Designing a minibinder against PAI 1

How does a small protein grip a surface rich in polar side chains? Water already satisfies such groups, so a binder must repay their burial with well-placed hydrogen bonds, salt bridges and close nonpolar contact. That is the problem posed by this site on protease synthase and sporulation negative regulatory protein PAI 1 from Fructilactobacillus.

Target sequence: MDTEIKKITDTPENVQKLHKMIVDTFWDTYRGSSADQNIADYLQDSYSSEQIATQLQQSNCAFYFIMKDGKVVGYMKLNFADAQTEAYNGDSVEIEKLYVLPSFKRQGLGRKLLEFAETTANQDHAEYLWLGVWCDNDKALAFYHEIGFKQTTTHTFDLGNDPQTDLVMVKKLQK

Starting binder, 80 residues: MTEADKQALAAAYRATGSDRPVRVRTTIDGRDVEADIELKPVLNPDGSKTGRLFYKIKAYDLSPSSGPALLRRNSYVEVD

Modelled complex:
Amino acid sequence: MDTEIKKITDTPENVQKLHKMIVDTFWDTYRGSSADQNIADYLQDSYSSEQIATQLQQSNCAFYFIMKDGKVVGYMKLNFADAQTEAYNGDSVEIEKLYVLPSFKRQGLGRKLLEFAETTANQDHAEYLWLGVWCDNDKALAFYHEIGFKQTTTHTFDLGNDPQTDLVMVKKLQK
Amino acid sequence: MTEADKQALAAAYRATGSDRPVRVRTTIDGRDVEADIELKPVLNPDGSKTGRLFYKIKAYDLSPSSGPALLRRNSYVEVD
Repeated sequence: MDTEIKKITDTPENVQKLHKMIVDTFWDTYRGSSADQNIADYLQDSYSSEQIATQLQQSNCAFYFIMKDGKVVGYMKLNFADAQTEAYNGDSVEIEKLYVLPSFKRQGLGRKLLEFAETTANQDHAEYLWLGVWCDNDKALAFYHEIGFKQTTTHTFDLGNDPQTDLVMVKKLQK
Repeated sequence: MTEADKQALAAAYRATGSDRPVRVRTTIDGRDVEADIELKPVLNPDGSKTGRLFYKIKAYDLSPSSGPALLRRNSYVEVD
């Protein structure tokens, strides 16, 4: 099997690997959108190695690696219940992070992560999946529209002292 | 953070009498905690209002000497 999705457990090796992936992919996404210090502050406040280890121990959120031929090539974070970043009505699962390394894009790996998220959400008896996409991330917006997510409302997240707008996207799950 | 912890923070918010976001300080499991609390409408996923409210709670552990560490990005308890 050349592709595998595995839940990340709290080990020093996993924390280090996940931290590097989060930092690298966040910079790849947001460099130039705000001052470098705002981006660095956000990463330190929310995704230091200590913060990642803490989040890996929480029961209401989970991180996953996607592996291709034994190599980590992406990751995903799912939030459940009160670990979600917004409290929308109805039973839901949030995809807070979904990234595939640039050299591995266009191989269906993002779709495999989304299928895994849908399976997990259905097992959790959720009515819908939702996520926030940075409003200037046109490629991500197009990808989620193609998968069946619909844009609904907005919310704000802060890059340090620089508020950014996310577009909230929702996919209803069939029961 | 337990449901009892969240209810205590909501009560502390109510005690301020404020209708704006507030910062509350407390102790949770022996840790010095600071929480930002605001009252927000419960929305449907399409952005429409349900008519219900909740307390959105963001909590920090102040115990580390390196500065505040995020305990919980968000938690909620429904109003009433």

All structures and outcomes here are computed predictions, assessed where the two proteins meet, and none has been measured. Every replacement is in the binder, and each mutant is built from and compared with the best design so far.

Mutant 1. What follows from N to Q at position 44 and Y to I at position 76? Prediction: The mutant comes out ahead and becomes the best design so far. Binder loop residue Q44 keeps the hydrogen bond to target N89 and now also rests against it. On strand 4, I76 retains the tyrosine's contacts with target D82 and A87, adds Q84 and E86, and bonds backbone to backbone with D82. Binder K40 gains a salt bridge to target E86. A closer fit along this target loop probably helps, though neither replacement is tested alone.

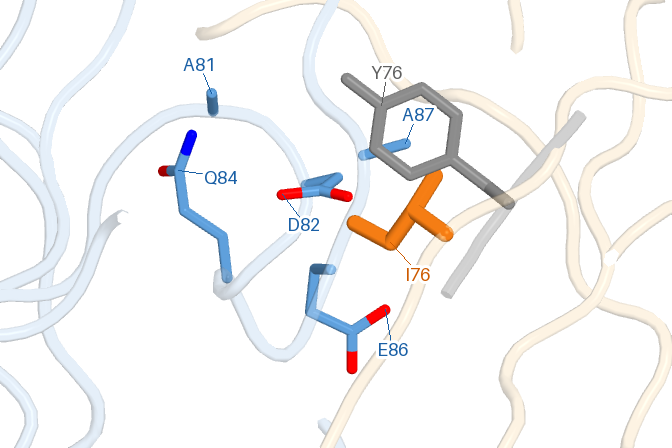
Y to I at binder position 76, with the old side chain gray, the new one orange and target A81, D82, Q84, E86 and A87 blue. Only one of the repeated predictions is pictured each time, with dashes for its possible hydrogen bonds; a bond that most other predictions lack is treated as absent in the text.

Mutant 2. How does the binder fare with K to G at position 6 and L to A at position 43? Prediction: It falls far behind, with no reliable binding arrangement. Binder K6, in helix 1, had formed a salt bridge with target D82. Loop residue L43 had leaned on target Y88 while its backbone bonded to A87 and N89. Losing the charge or the nonpolar bulk could be responsible.

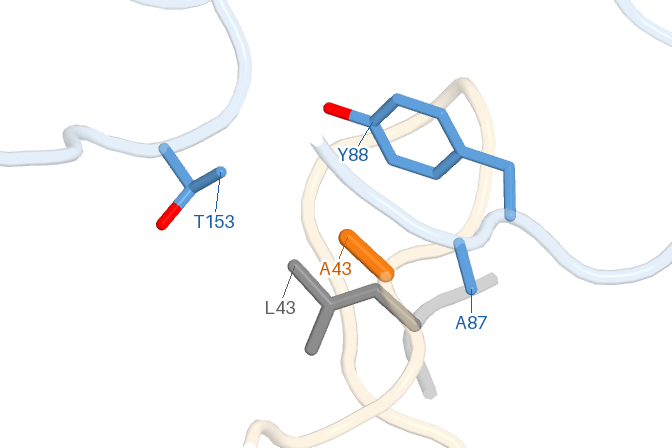
L to A at binder position 43, overlaid on the earlier pose, with target A87, Y88 and T153.

Mutant 3. What is the effect of L to P at position 70 and I to F at position 76? Prediction: The pair greatly destabilizes the complex, leaving its geometry uncertain. On binder strand 4, L70 had touched target Q51 and T54, and I76 had fitted along the target's D82 loop. Proline lacks a backbone NH and may disrupt the strand, while phenylalanine may fit less well than isoleucine.

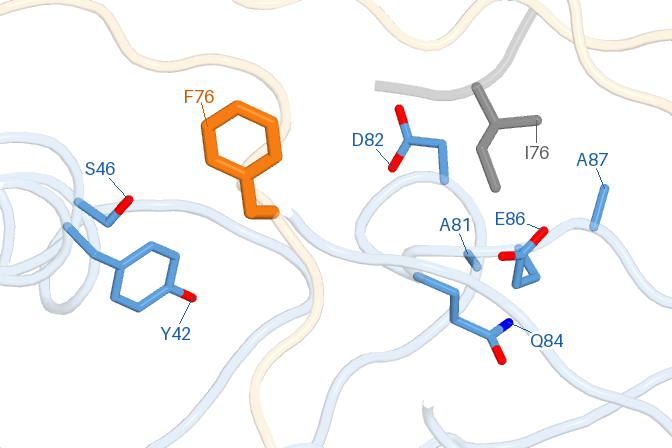
I to F at binder position 76, overlaid on the earlier pose, with target residues including D82, Q84, E86 and A87.

Mutant 4. What happens with P to R at position 45, T to Q at position 50 and N to K at position 74? Prediction: The mutant trails by a wide margin and cannot be placed with confidence. Binder loop residues P45 and T50 had met target Y128 and N89 respectively, and strand residue N74 had met target T85. All three replacements are longer and more flexible, which may suit these close contacts poorly.

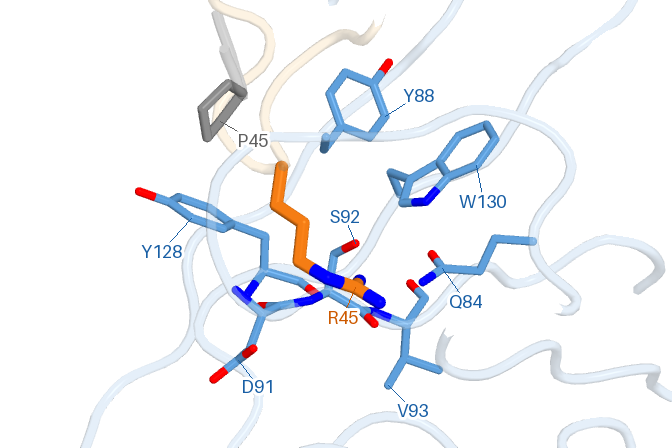
P to R at binder position 45, overlaid on the earlier pose, with target residues including Y88, Y128 and W130.

Mutant 5. Where do F to N at position 54, R to K at position 73 and I to L at position 76 leave the design? Prediction: It lands far behind, without a dependable pose. Binder F54, on strand 3, had covered target E86 and A87, a surface that asparagine probably cannot match. Binder R73 had bonded to target Y47 and paired with E96. Leucine also reshapes binder position 76 beside the target's D82 loop, so the cause is unresolved.

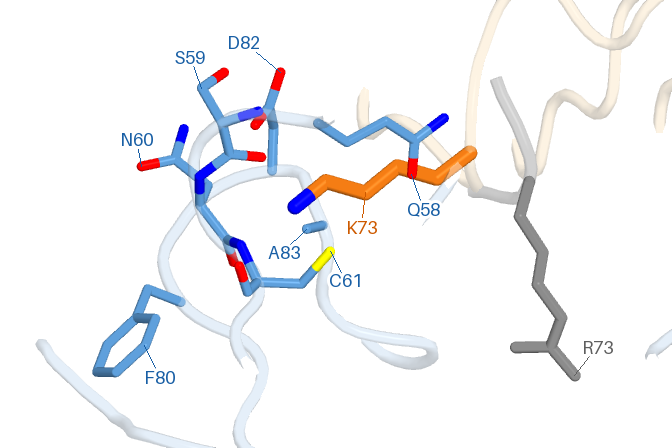
R to K at binder position 73, overlaid on the earlier pose, with target residues including Q58, F80, D82 and A83.

Mutant 6. What comes of F to L at position 54 and L to I at position 71? Prediction: The complex is strongly destabilized, and no convincing arrangement emerges. Binder position 54 stays hydrophobic but loses the flat ring that lay against target E86 and A87. Binder L71, on strand 4, had hydrogen-bonded to target Q58 through its backbone, and isoleucine branches closer to that backbone. Shape may matter as much as hydrophobicity here.

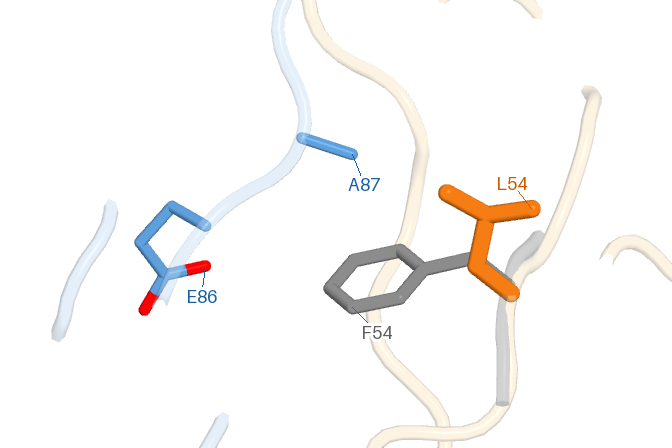
F to L at binder position 54, with target E86 and A87.

Mutant 7. How do L to M at position 43 and I to R at position 76 compare? Prediction: The mutant comes out behind, and its placement is uncertain. Methionine is more flexible than the binder leucine that rested on target Y88. Arginine could in principle pair with target D82 or E86, but it may give up the compact fit that binder I76 had beside them.

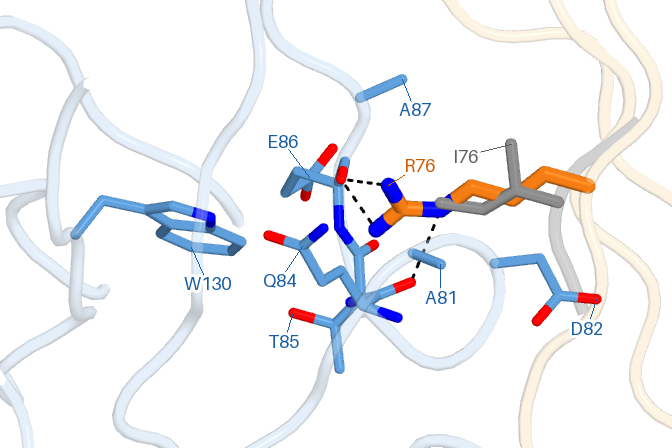
I to R at binder position 76, with target residues including D82, Q84, E86 and A87.

Mutant 8. What results from L to K at position 43 and F to L at position 54? Prediction: The design drops well behind, with no trustworthy pose. A charge replaces the binder's nonpolar contact with target Y88, and the ring over target E86 and A87 is removed. Either could weaken the hold on this loop.

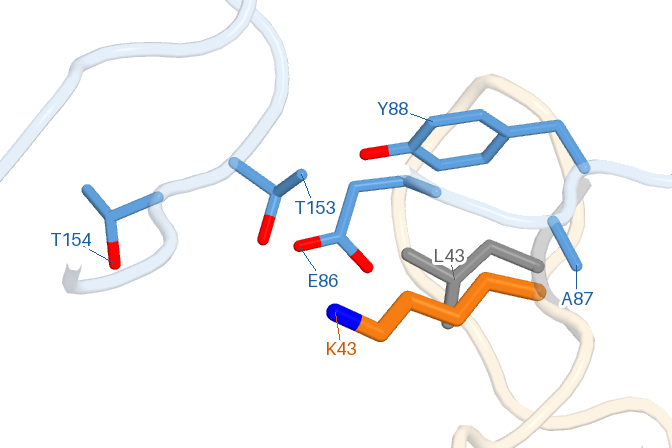
L to K at binder position 43, with target residues including A87, Y88 and T153.

Mutant 9. What do R to F at position 73 and S to A at position 75 do? Prediction: They stabilize the complex, and both carry forward in the best design so far. On strand 4, binder R73 had contacted target Y47, Q55 and E96, but also sat near the like charge of target K77. F73 only grazes target Q58, and binder position 75 just brushes target D82 before and after. Binder L71 loses its backbone bond to target Q58. Relief of charge repulsion may help, but the contacts do not clearly explain the gain.

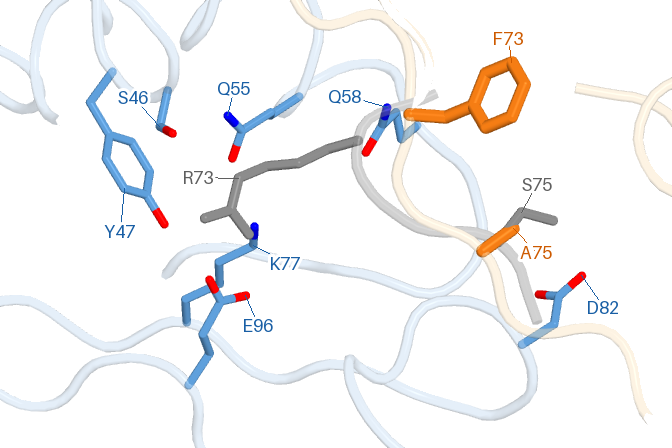
R to F at binder position 73 and S to A at position 75, with target residues including Y47, Q58, K77, D82 and E96.

Mutant 10. What follows from K to R at position 6, V to L at position 42 and F to Y at position 54? Prediction: The mutant comes out far ahead and becomes the best design so far. Binder Y54 keeps a ring against target E86 and A87 and adds a hydrogen bond to E86. Binder loop residue L42 extends valine's contact with target A87 and Y88 to N89. Binder R6 loses the salt bridge to target D82. The pose shifts, with binder M1 now bonding to target D82 and binder R31 to the backbone of target Q57, while binder R52 releases target N89. Fuller coverage of the target loop plausibly contributes, but no single replacement can take the credit.

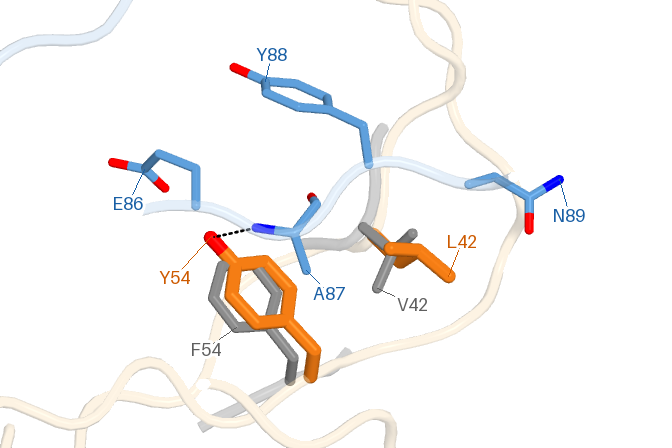
V to L at binder position 42 and F to Y at position 54, with target E86, A87, Y88 and N89.

Mutant 11. What happens with K to R at position 40, L to A at position 71 and R to K at position 72? Prediction: The complex is greatly destabilized. Binder R40, on strand 2, keeps the salt bridge to target E86. However, binder L71 had nestled against target T54, Q55 and Q58, and alanine only skims Q58. Binder K72 loses arginine's contacts with target Q58 and T85. These losses along strand 4 are the likelier cause.

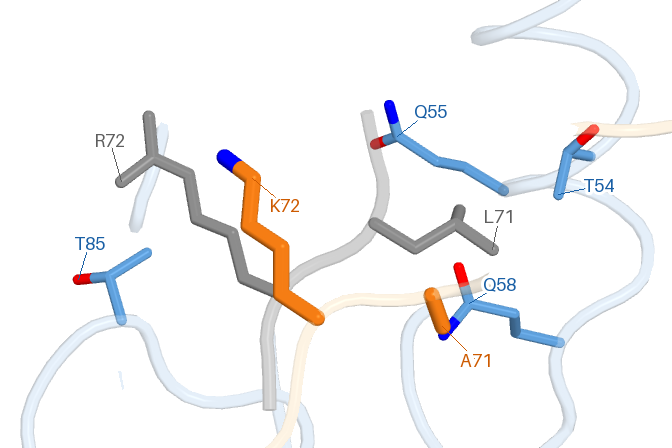
L to A at binder position 71 and R to K at position 72, with target T54, Q55, Q58 and T85.

Mutant 12. What is the effect of A to V at position 69 and F to W at position 73? Prediction: The mutant finishes far behind. On strand 4, binder V69 adds target E50 to alanine's contacts with Q51 and T54, while W73, like phenylalanine, makes only glancing contact. Binder R31, Q44 and D61 lose contacts with target Q57, N89 and T54 respectively. The added bulk may push the binder out of alignment.

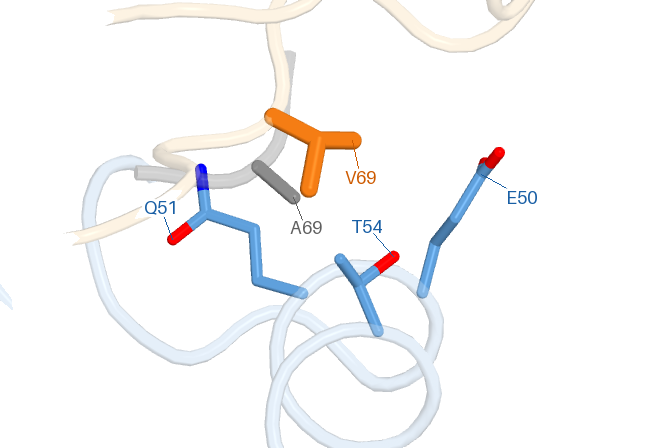
A to V at binder position 69, with target E50, Q51 and T54.

Mutant 13. How does the binder fare with L to P at position 42, P to E at position 64 and L to A at position 71? Prediction: It falls a long way back, with no well-defined pose. The binder gives up the leucines that met the target's A87 to N89 stretch and its T54 helix. Glutamate also replaces a binder loop proline beside target E50, where like charges may repel.

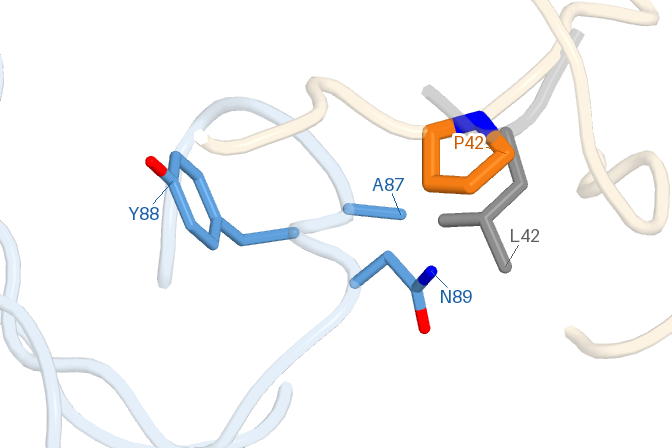
L to P at binder position 42, with target A87, Y88 and N89.

Mutant 14. What comes of G to A at position 47, K to R at position 56 and L to F at position 71? Prediction: Together they sharply destabilize the complex, and its arrangement becomes doubtful. Binder loop residue G47 had scarcely reached target T153, while K56, on strand 3, had formed a salt bridge with target E86. Binder L71 had fitted against the target helix. Each replacement is larger, so crowding is possible.

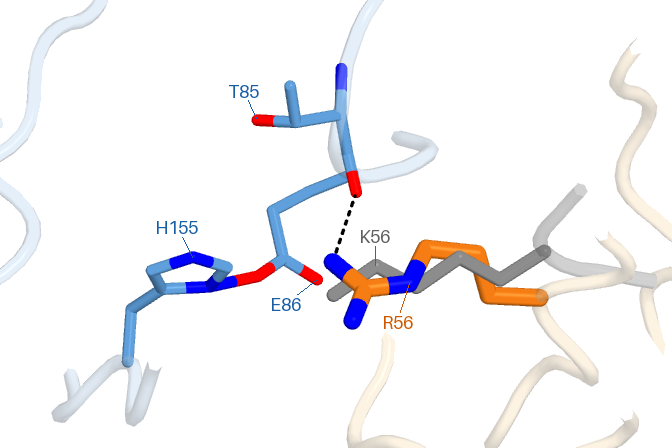
K to R at binder position 56, with target T85, E86 and H155.

Mutant 15. What results from P to L at position 45 and L to M at position 70? Prediction: The design comes out far behind. Binder L45 preserves proline's contacts with target Y128, V170 and T152, and binder M70 gains a backbone bond to target Q51. Yet binder R31, D61 and P64 let go of target Q57, T54 and E50 respectively. The local contacts do not explain the drop, which may reflect these wider losses.

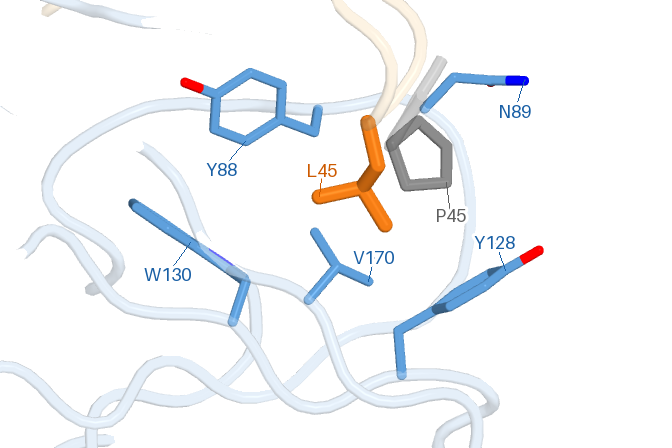
P to L at binder position 45, with target residues including Y88, Y128 and V170.

Mutant 16. What do P to S at position 64 and R to F at position 72 do? Prediction: They destabilize the complex. Binder F72 keeps arginine's contacts with target Q58 and T85. Binder S64 loses proline's contact with target E50, and binder S65 and S66 lose their hydrogen bonds to target E50 and S48 respectively. Proline's rigidity may have held this loop in position.

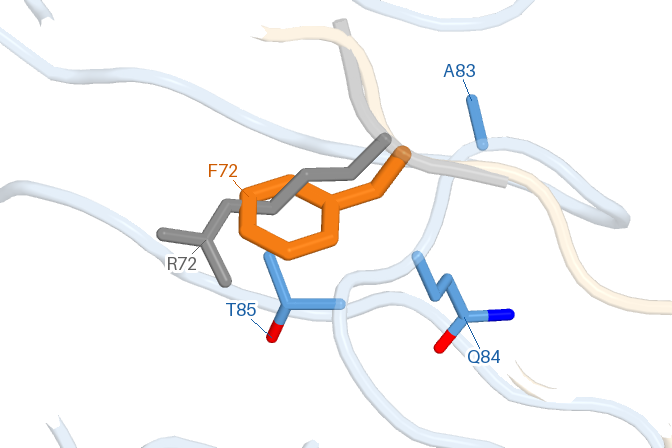
R to F at binder position 72, with target A83, Q84 and T85.

Mutant 17. Where do L to S at position 71 and F to H at position 73 leave the design? Prediction: It ends up far behind. Binder S71 only brushes target Q58, giving up leucine's fit against T54 and Q55, and binder H73 remains peripheral near target D82. Binder M1, R31 and D61 also lose contacts. A small polar side chain probably cannot fill leucine's place.

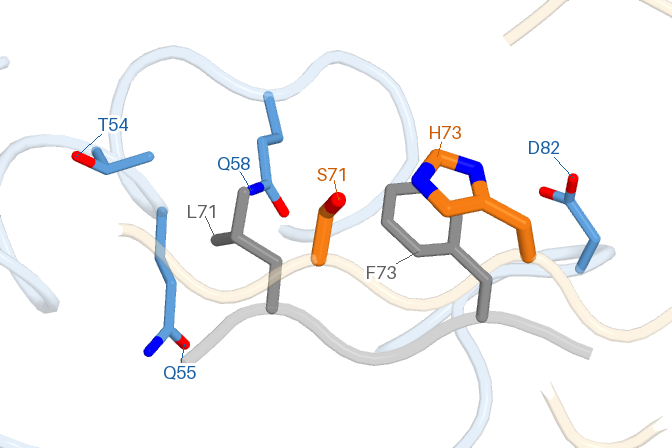
L to S at binder position 71 and F to H at position 73, with target T54, Q55, Q58 and D82.

The best design overall is mutant 10, which also carries the replacements from mutants 1 and 9. It comes out far ahead of the starting binder in the prediction, with a confidently modelled interface.

Final sequence: MTEADRQALAAAYRATGSDRPVRVRTTIDGRDVEADIELKPLLQPDGSKTGRLYYKIKAYDLSPSSGPALLRFNAIVEVD

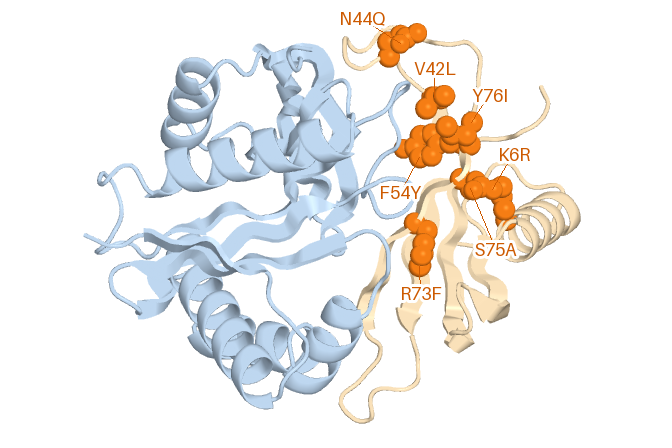
The final complex, with the target pale blue, the binder pale orange and side chains that differ from the start as orange spheres.

What does this target want from a binder? Because replacements always come in groups, preferences at single positions are inferences. Along the target loop from D82 to N89, the predictions favor binder leucines at 42 and 43, glutamine at 44 to bond with target N89, and a compact asparagine at 74. Around target E86, they favor binder lysines at 40 and 56 and tyrosine at 54, which offers both a ring and a hydrogen bond. Binder P45 meets target Y128 and V170.

Along the target helix from E50 to Q57 and the adjoining Q58, the predictions favor a small binder A69, leucine at 71, and P64 followed by hydrogen-bonding serines. Binder F73 and I76 belong to favored combinations, although neither is a major contact in the final pose. The predictions argue against removing the ring at binder position 54, replacing the leucines at 43 or 71, introducing proline at 42 or 70, and adding bulk for a local contact at the cost of contacts elsewhere.